The target was the chaperone protein DnaJ from asterids.

Target sequence: MGVDYYKILQVDRSAKDDDLKKAYRKLAMKWHPDKNPNNKKEAEAKFKQISEAYDVLSDPQRGRFMISSARKV

Starting minibinder: SKEREKILDKIVDRALDVLFDLVKDDIKKDEFESEDSSLKELELLFDLYLEVNVKIPINKEEKARMKKKLREKFIERYKKVKQ

Co-folded model of the target and the binder:
């Protein structure tokens, strides 16, 4: 696996659904453009990474949805 | 236009589904101090949702209308969870 989504969300590999949701909300608030007025492009890129990581990890059949086969939205 | 408003409403409904799922467990556990504090977080998450998921330009007036609809529908779901 090339991308470490657990590292992107800053959670342990044993993270459960509730842990993933809380990590997503925490990082989304951290990278909100209101908190990052001088680097909005970087904040947007970080939020997109966080959103992808959450979408992949929140799938109950995570092991079967690799990047090439996943539909994000 | 009527077609554009239909698209914006669909975006609000999808955003609400995604964003409510993120916070509903904390609502059930009384982790939010109030309905107002959960609405504040919801609106910040909605800003980010639009930035990631929506490619069409949305002006400030449209965004304000969308946020109003989002808040109204969220409050309805919030109350159902608290029952």
């Amino acid at each position: 696996m090339g991308v470490d989504y657990y590292k992107i969300l800053q959670v342990d590999r044993s993270a459960k659904d509730d842990d993933l949701k809380k990590a997503y909300r925490k990082l989304a608030m951290k990278w909100h453009p209101d908190k990052n007025p001088n680097n909005k492009k970087e904040a947007e890129a970080k939020f997109k990474q966080i959103s992808e990581a959450y979408d992949v990890l929140s799938d109950p059949q995570r092991g079967r949805f690799m990047i090439s086969s996943a539909r994000k939205v | 236009s009527k077609e554009r408003e239909k698209i914006l409403d669909k975006i609000v409904d999808r955003a609400l589904d995604v964003l409510f799922d993120l916070v509903k467990d904390d609502i059930k556990k009384d982790e939010f101090e109030s309905e107002d504090s959960s609405l504040k977080e919801l609106e910040l998450l909605f800003d980010l949702y639009l930035e990631v998921n929506v490619k069409i330009p949305i002006n400030k007036e449209e965004k304000a209308r969308m946020k109003k609809k989002l808040r109204e529908k969220f409050i309805e779901r919030y109350k159902k969870v608290k029952q």

All structures and binding changes described here were computed from a model of each variant's interface, not measured.

## Round 1: E51I

The substitution E51I, in the binder's second helix, strengthened the modelled interaction. The glutamate had rested against target E44, putting two negative charges together. Isoleucine kept that contact and also reached target P33, so the gain probably came from trading repulsion for nonpolar packing. E51I was carried forward.

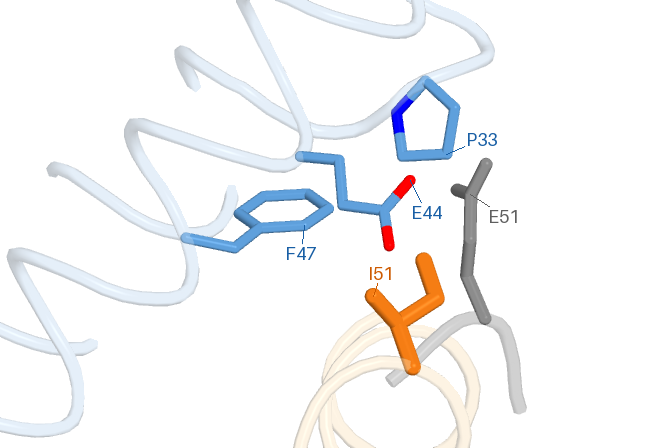
E51I near target P33, E44 and F47, with the old side chain in gray, the new one in orange and target residues in blue. In every panel, a dashed line is a polar contact in that particular model; only those that persist from model to model count as bonds in the text.

## Round 2: L44M and L48G

With L44M and L48G, both in helix 2, predicted affinity rose. Methionine retained the leucine's contacts with target M29 and H32 and extended to K35. Binder L48 had packed against target A28 and F47, whereas glycine only grazed Y24, F47 and S51.

The binder shifted, perhaps because glycine left it room. Its L22 gained a backbone hydrogen bond to target R25, its L45 met target Y24 and its D47 met target F47, while salt bridges to target D18 and K22 disappeared. Neither substitution could be credited alone, and both were kept.

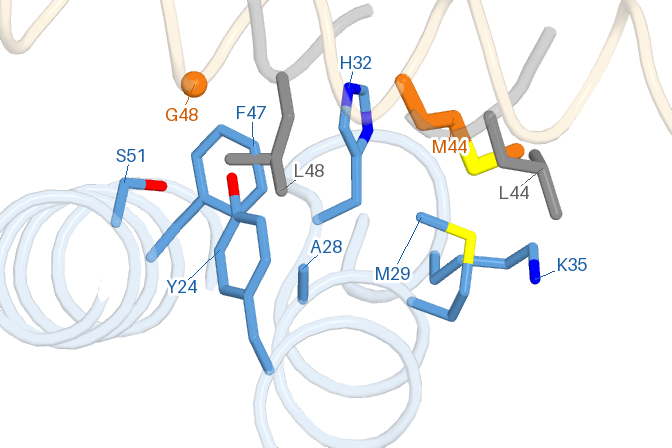
L44M and L48G with target Y24, A28, M29, H32, K35, F47 and S51.

## Round 3: M44N

M44N was predicted to diminish binding sharply. Of the methionine's target partners, M29, H32 and K35, asparagine retained only H32, and binder E41 and L45 also lost touch with target M29. A short, polar side chain seemed poorly suited to covering this patch, and methionine stayed.

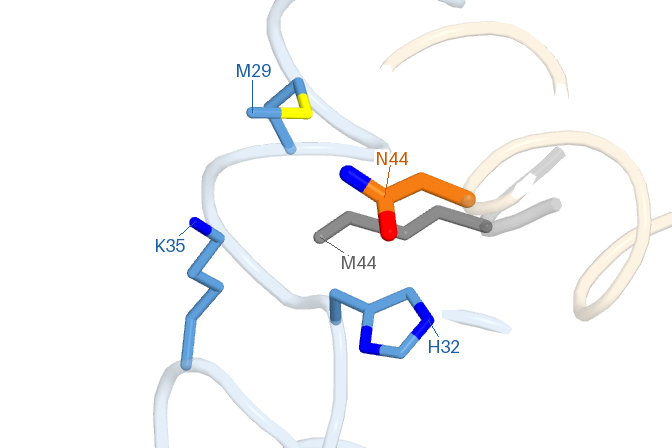
M44N beside target M29, H32 and K35.

## Round 4: M44Y

M44Y left predicted affinity about level with the best design so far. Tyrosine touched target M29, H32 and K35, as methionine had, and added D34. The site apparently had room for an aromatic ring but did not reward the extra contact, so tyrosine was not adopted.

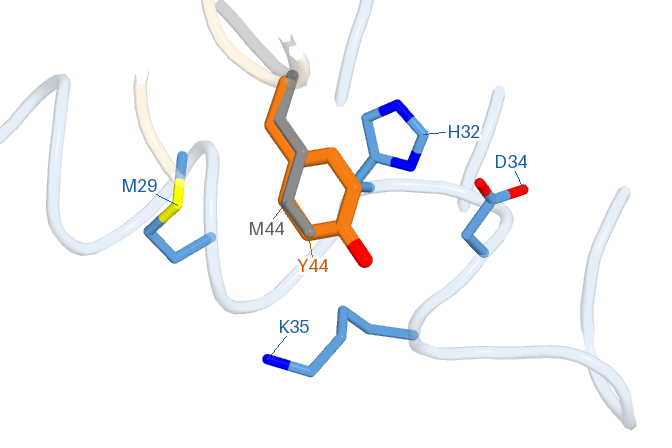
M44Y beside target M29, H32, D34 and K35.

## Round 5: L22Y and M44S

Combining L22Y in helix 1 with M44S made the modelled interaction far weaker, and both were discarded. Binder L22 had nestled among target K21, Y24, R25 and Y54, but the variant could not be placed reliably, leaving its contacts unknown. Tyrosine may have crowded that site, or serine may have been too small and polar to replace methionine against target M29, H32 and K35.

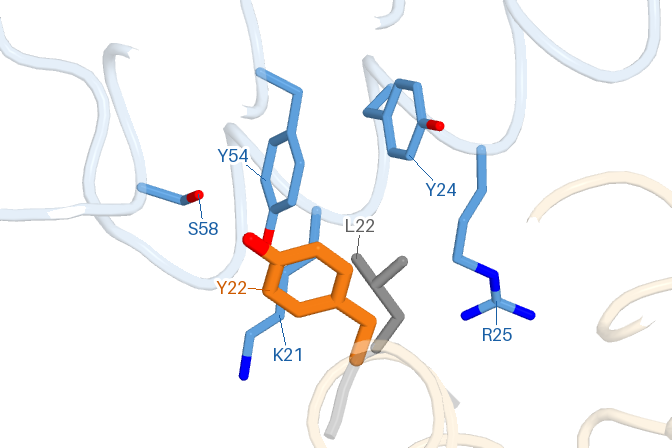
L22Y, with the variant laid onto the earlier design's pose, near target K21, Y24, R25 and Y54.

## Round 6: E5K and I27V

The helix 1 substitutions E5K and I27V were predicted to be harmless, though no help. Neither position held a steady contact with the target before or after. Elsewhere, binder D21 lost its salt bridge to target K21 and binder V23 left target R25, while binder D25 moved away from the like charge of target D18. These changes may have offset one another. The pair was not kept.

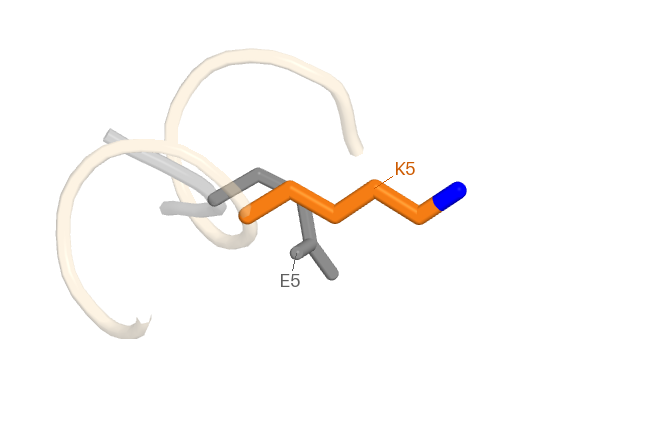
E5K, with no target residue near enough to be drawn.

## Round 7: M44L

Restoring leucine with M44L made little difference to predicted binding. Leucine covered target M29 and H32 but lacked methionine's reach to K35. That contact therefore looked dispensable here, suggesting that L48G had mattered more in round 2. The best design so far retained M44.

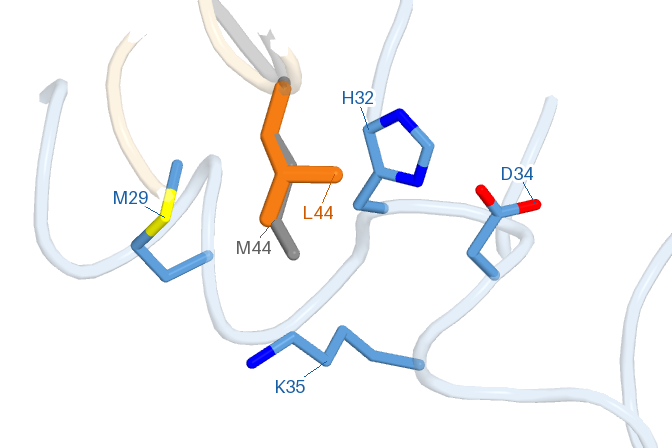
M44L near target M29, H32, D34 and K35.

## Round 8: L22M and F32L

Predicted affinity held roughly steady when L22M was paired with the loop substitution F32L. Methionine preserved the packing against target Y24, R25 and Y54 but gave up the K21 contact and the backbone hydrogen bond to R25. Binder residue 32 only brushed target R25 in either form. A flexible, nonpolar side chain thus seemed an adequate replacement at position 22, but neither change was carried forward.

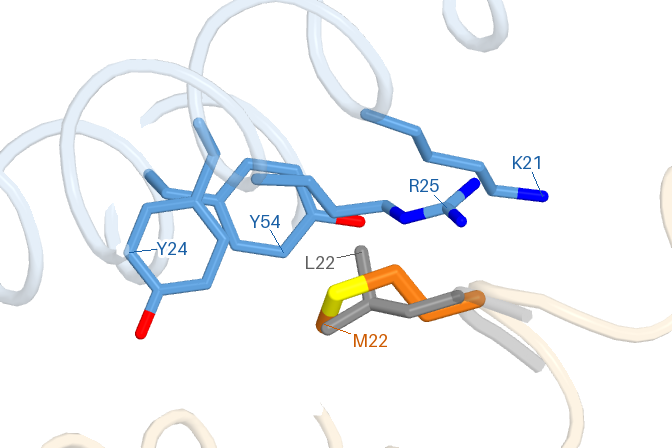
L22M among target K21, Y24, R25 and Y54.

## Round 9: L22Y and E41Y

L22Y together with E41Y in helix 2 was predicted to be very harmful, and the pair was dropped. No dependable bound arrangement emerged. Binder E41 had formed a salt bridge with target R25 and leaned on M29, and a neutral tyrosine could not supply that charge. Both variants carrying L22Y had now fared badly, casting suspicion on a ring in the leucine's site, although the substitution was never tested alone.

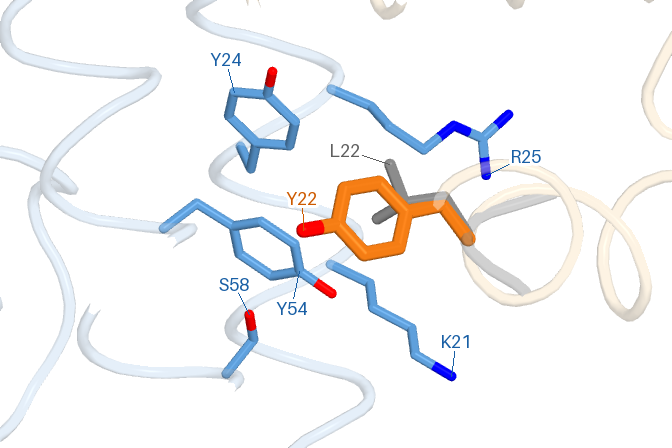
L22Y, with the variant superimposed on the earlier design's pose, beside target K21, Y24, R25 and Y54.

## Round 10: I56E and K69Y

I56E in a loop and K69Y in helix 3 were together predicted to boost binding. Neither position touched the target steadily before or after, and the only change at the interface was the loss of the backbone hydrogen bond between binder L22 and target R25. The contacts did not explain the gain. Both substitutions joined the best design so far.

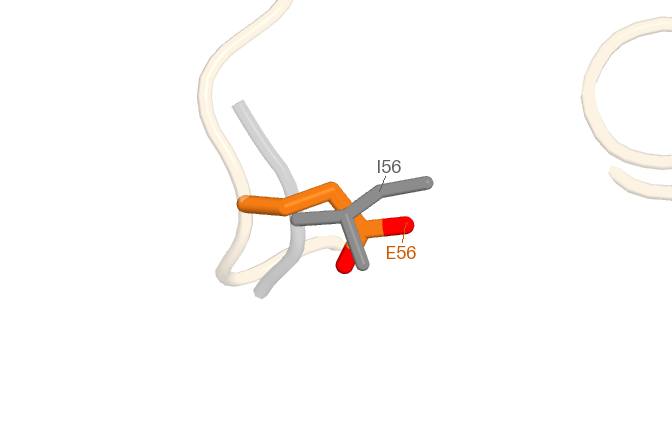
I56E, with no target residue close enough to appear.

## Round 11: V18W and V23D

Predicted affinity fell steeply with V18W and V23D in helix 1. Whereas binder V18 had made no steady contact, tryptophan lay against target Y24, Y54 and D55, with a backbone hydrogen bond to Y54 and a hydrogen bond to D55. Aspartate at position 23 lost the valine's packing against target R25.

The binder also moved, separating its L22 from target K21 and Y24 and breaking the salt bridge from its D21 to target K21. The new contacts apparently could not make up for those lost, and both valines stayed.

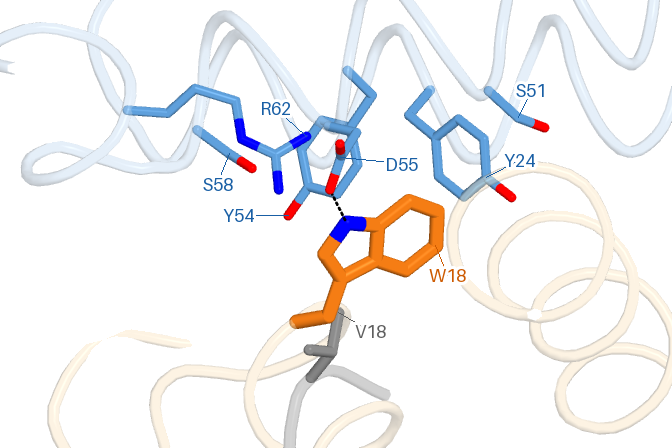
V18W with target Y24, S51, Y54, D55, S58 and R62.

## Round 12: L22M and E41N

The modelled interaction became much weaker with L22M and E41N, and neither was retained. Methionine still touched target K21, Y24 and Y54 but no longer R25. Asparagine stayed against target M29 but lost the glutamate's salt bridge, also to R25. Since L22M had been tolerated in round 8, the missing charge was the likelier cause, though loosening the same arginine from two positions may have compounded the effect.

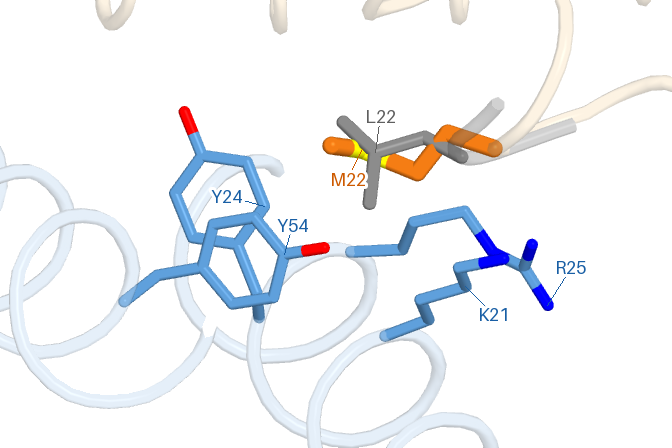
L22M alongside target K21, Y24, R25 and Y54.

## Round 13: M44L and K67R

M44L, this time with K67R in helix 3, was predicted to be harmful. Leucine again kept target M29 and H32 and lost K35, while position 67 had no steady contact in either form. Binder L22 regained its backbone hydrogen bond to target R25, and binder D47 settled against target H32 but approached the negative charge of D34.

That repulsion may have contributed. Because M44L alone had been neutral in an earlier design, the loss could not be assigned simply to leucine. The pair was set aside.

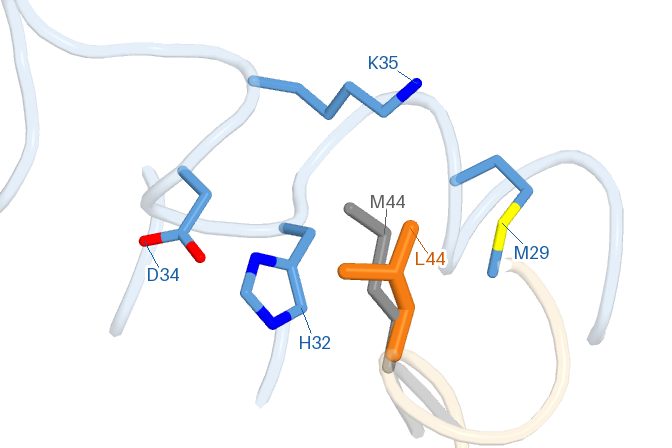
M44L alongside target M29, H32, D34 and K35.

## Round 14: D21A and L45F

D21A in helix 1 and L45F in helix 2 greatly lowered predicted affinity. Alanine scarcely reached target K21, which the aspartate had held through a salt bridge and a backbone hydrogen bond. Phenylalanine kept the leucine's contacts with target Y24 and R25 but lost M29, and the binder changed position. The lost charge, the bulkier ring or both could have been responsible, and neither substitution was kept.

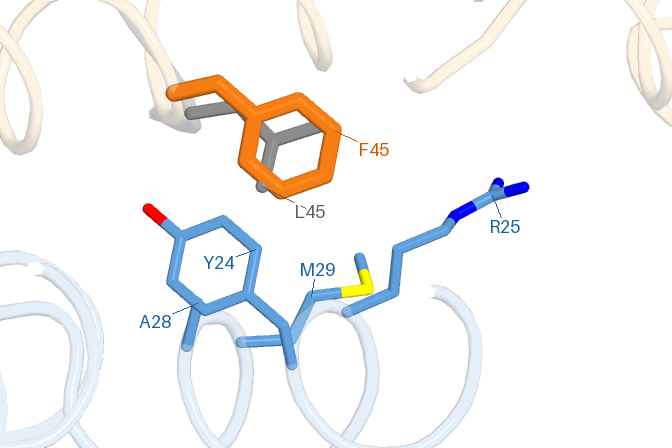
L45F near target Y24, R25, A28 and M29.

## Round 15: D26P and D47P

D26P and D47P were predicted to diminish binding severely and were rejected. Binder D26 had formed a salt bridge with target R25, while binder D47 had hydrogen-bonded to target H32 and rested on F47. The variant had no trustworthy placement on the target. Proline lacks the backbone amide hydrogen that a helix uses, so these substitutions may have distorted both interface helices as well as removing useful side chains.

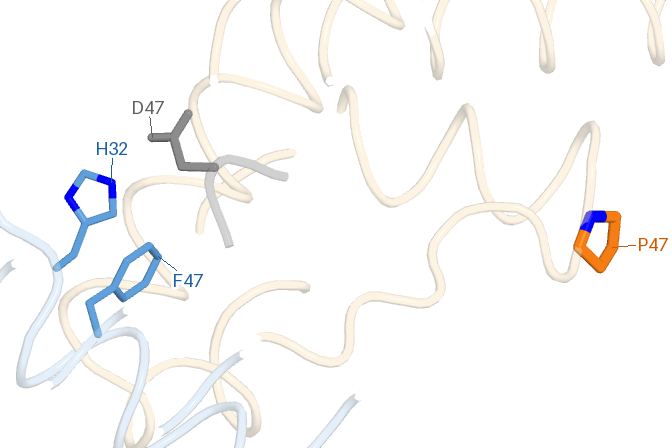
D47P, with the variant laid onto the earlier design's pose, near target H32 and F47.

## Round 16: K29D

The charge reversal K29D in helix 1 left the modelled interaction essentially unchanged. The lysine had lost its salt bridge to target D18 in round 2, and now neither it nor aspartate made a steady contact, which probably explained the indifference. Lysine was retained.

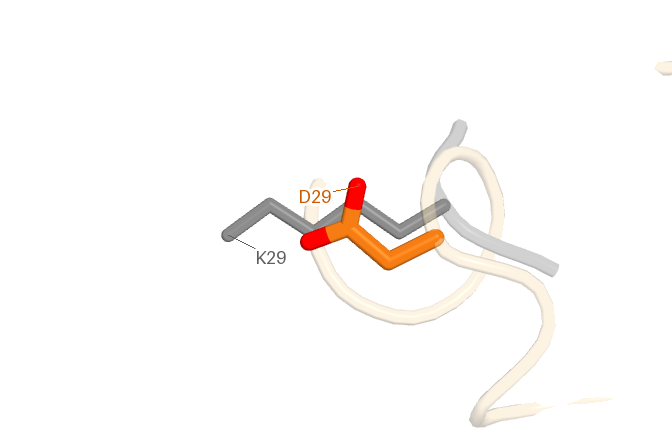
K29D, with no target residue within drawing distance.

## Round 17: V23D

On its own, V23D caused a large fall in predicted affinity. Aspartate replaced the valine's packing against target R25 with a salt bridge to the same residue. Binder L22, however, left target Y24 and Y54 and met K22. New contacts from binder R14 to target D55 and from binder V18 to target Y54 did not compensate.

Both variants containing V23D had pulled binder L22 off target Y24, suggesting that the nonpolar valine helped seat helix 1 in a way that a complementary charge could not. Valine stayed.

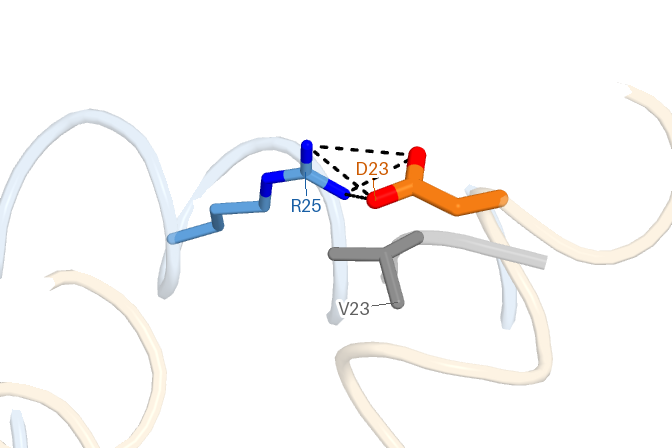
V23D beside target R25, with the old binder laid onto the new pose.

## Round 18: L22S and L45R

L22S with L45R was predicted to be strongly harmful. Serine made only a glancing contact with target K21, abandoning the leucine's packing against Y24, R25 and Y54. Arginine exchanged contacts with target Y24, R25 and M29 for a position near the positive charges of K21 and R25. The binder shifted, and its D26 replaced its D21 as the salt-bridge partner of target K21. Lost packing and added repulsion were both plausible causes, and the pair was discarded.

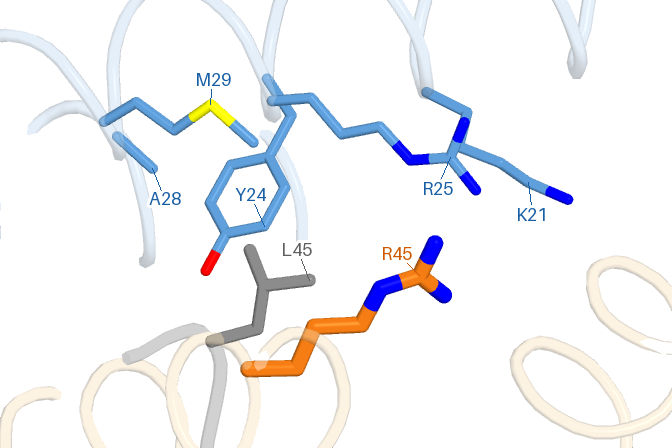
L45R with target K21, Y24, R25, A28 and M29.

## The design and its target

The best design overall came from round 10 and carried L44M, L48G, E51I, I56E and K69Y. Its modelled interaction was far stronger than that of the starting design, and its interface was predicted with confidence.

Final sequence: SKEREKILDKIVDRALDVLFDLVKDDIKKDEFESEDSSLKELEMLFDGYLIVNVKEPINKEEKARMKKYLREKFIERYKKVKQ

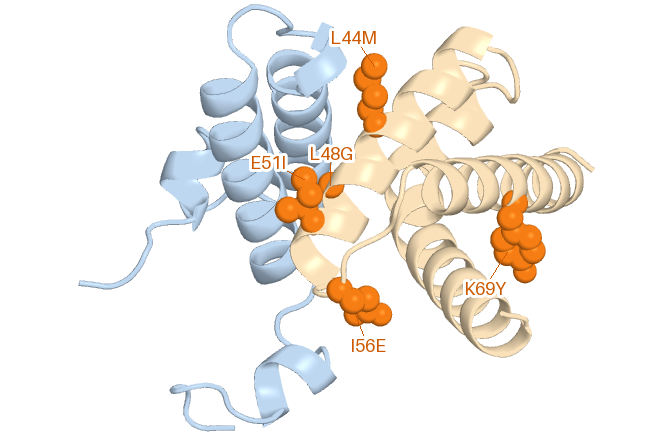
The whole final complex, with the target in pale blue, the binder in pale orange and side chains that differ from the start as orange spheres.

The predictions favored two helices that laid nonpolar side chains against the target's aromatic residues, its M29 and the long side chains of its K21 and R25. In helix 1, binder position 22 suited leucine or methionine against target Y24 and Y54, and position 23 suited valine against target R25. In helix 2, binder L45 spanned target Y24, R25 and M29, and position 44 accepted methionine, tyrosine or, in one of two later tests, leucine over target M29 and H32. Glycine at binder position 48 appeared useful. Isoleucine was preferred to glutamate at position 51, where it finally lay against target F47 and K48.

Around this packing, the favored designs kept acidic residues facing basic or polar partners: binder D21 with target K21, binder D26 and E41 with target R25, and binder D47 with target H32. These were changed only in paired substitutions, so their individual worth remained an inference.

The predictions most directly disfavored asparagine at binder position 44 and aspartate at 23. With less certainty, they argued against tyrosine or serine at 22, phenylalanine or arginine at 45, loss of the acid at 21 or 41, and proline within the interface helices. They favored preserving the packing around target Y24, R25 and M29 over adding hydrogen bonds or salt bridges at its expense.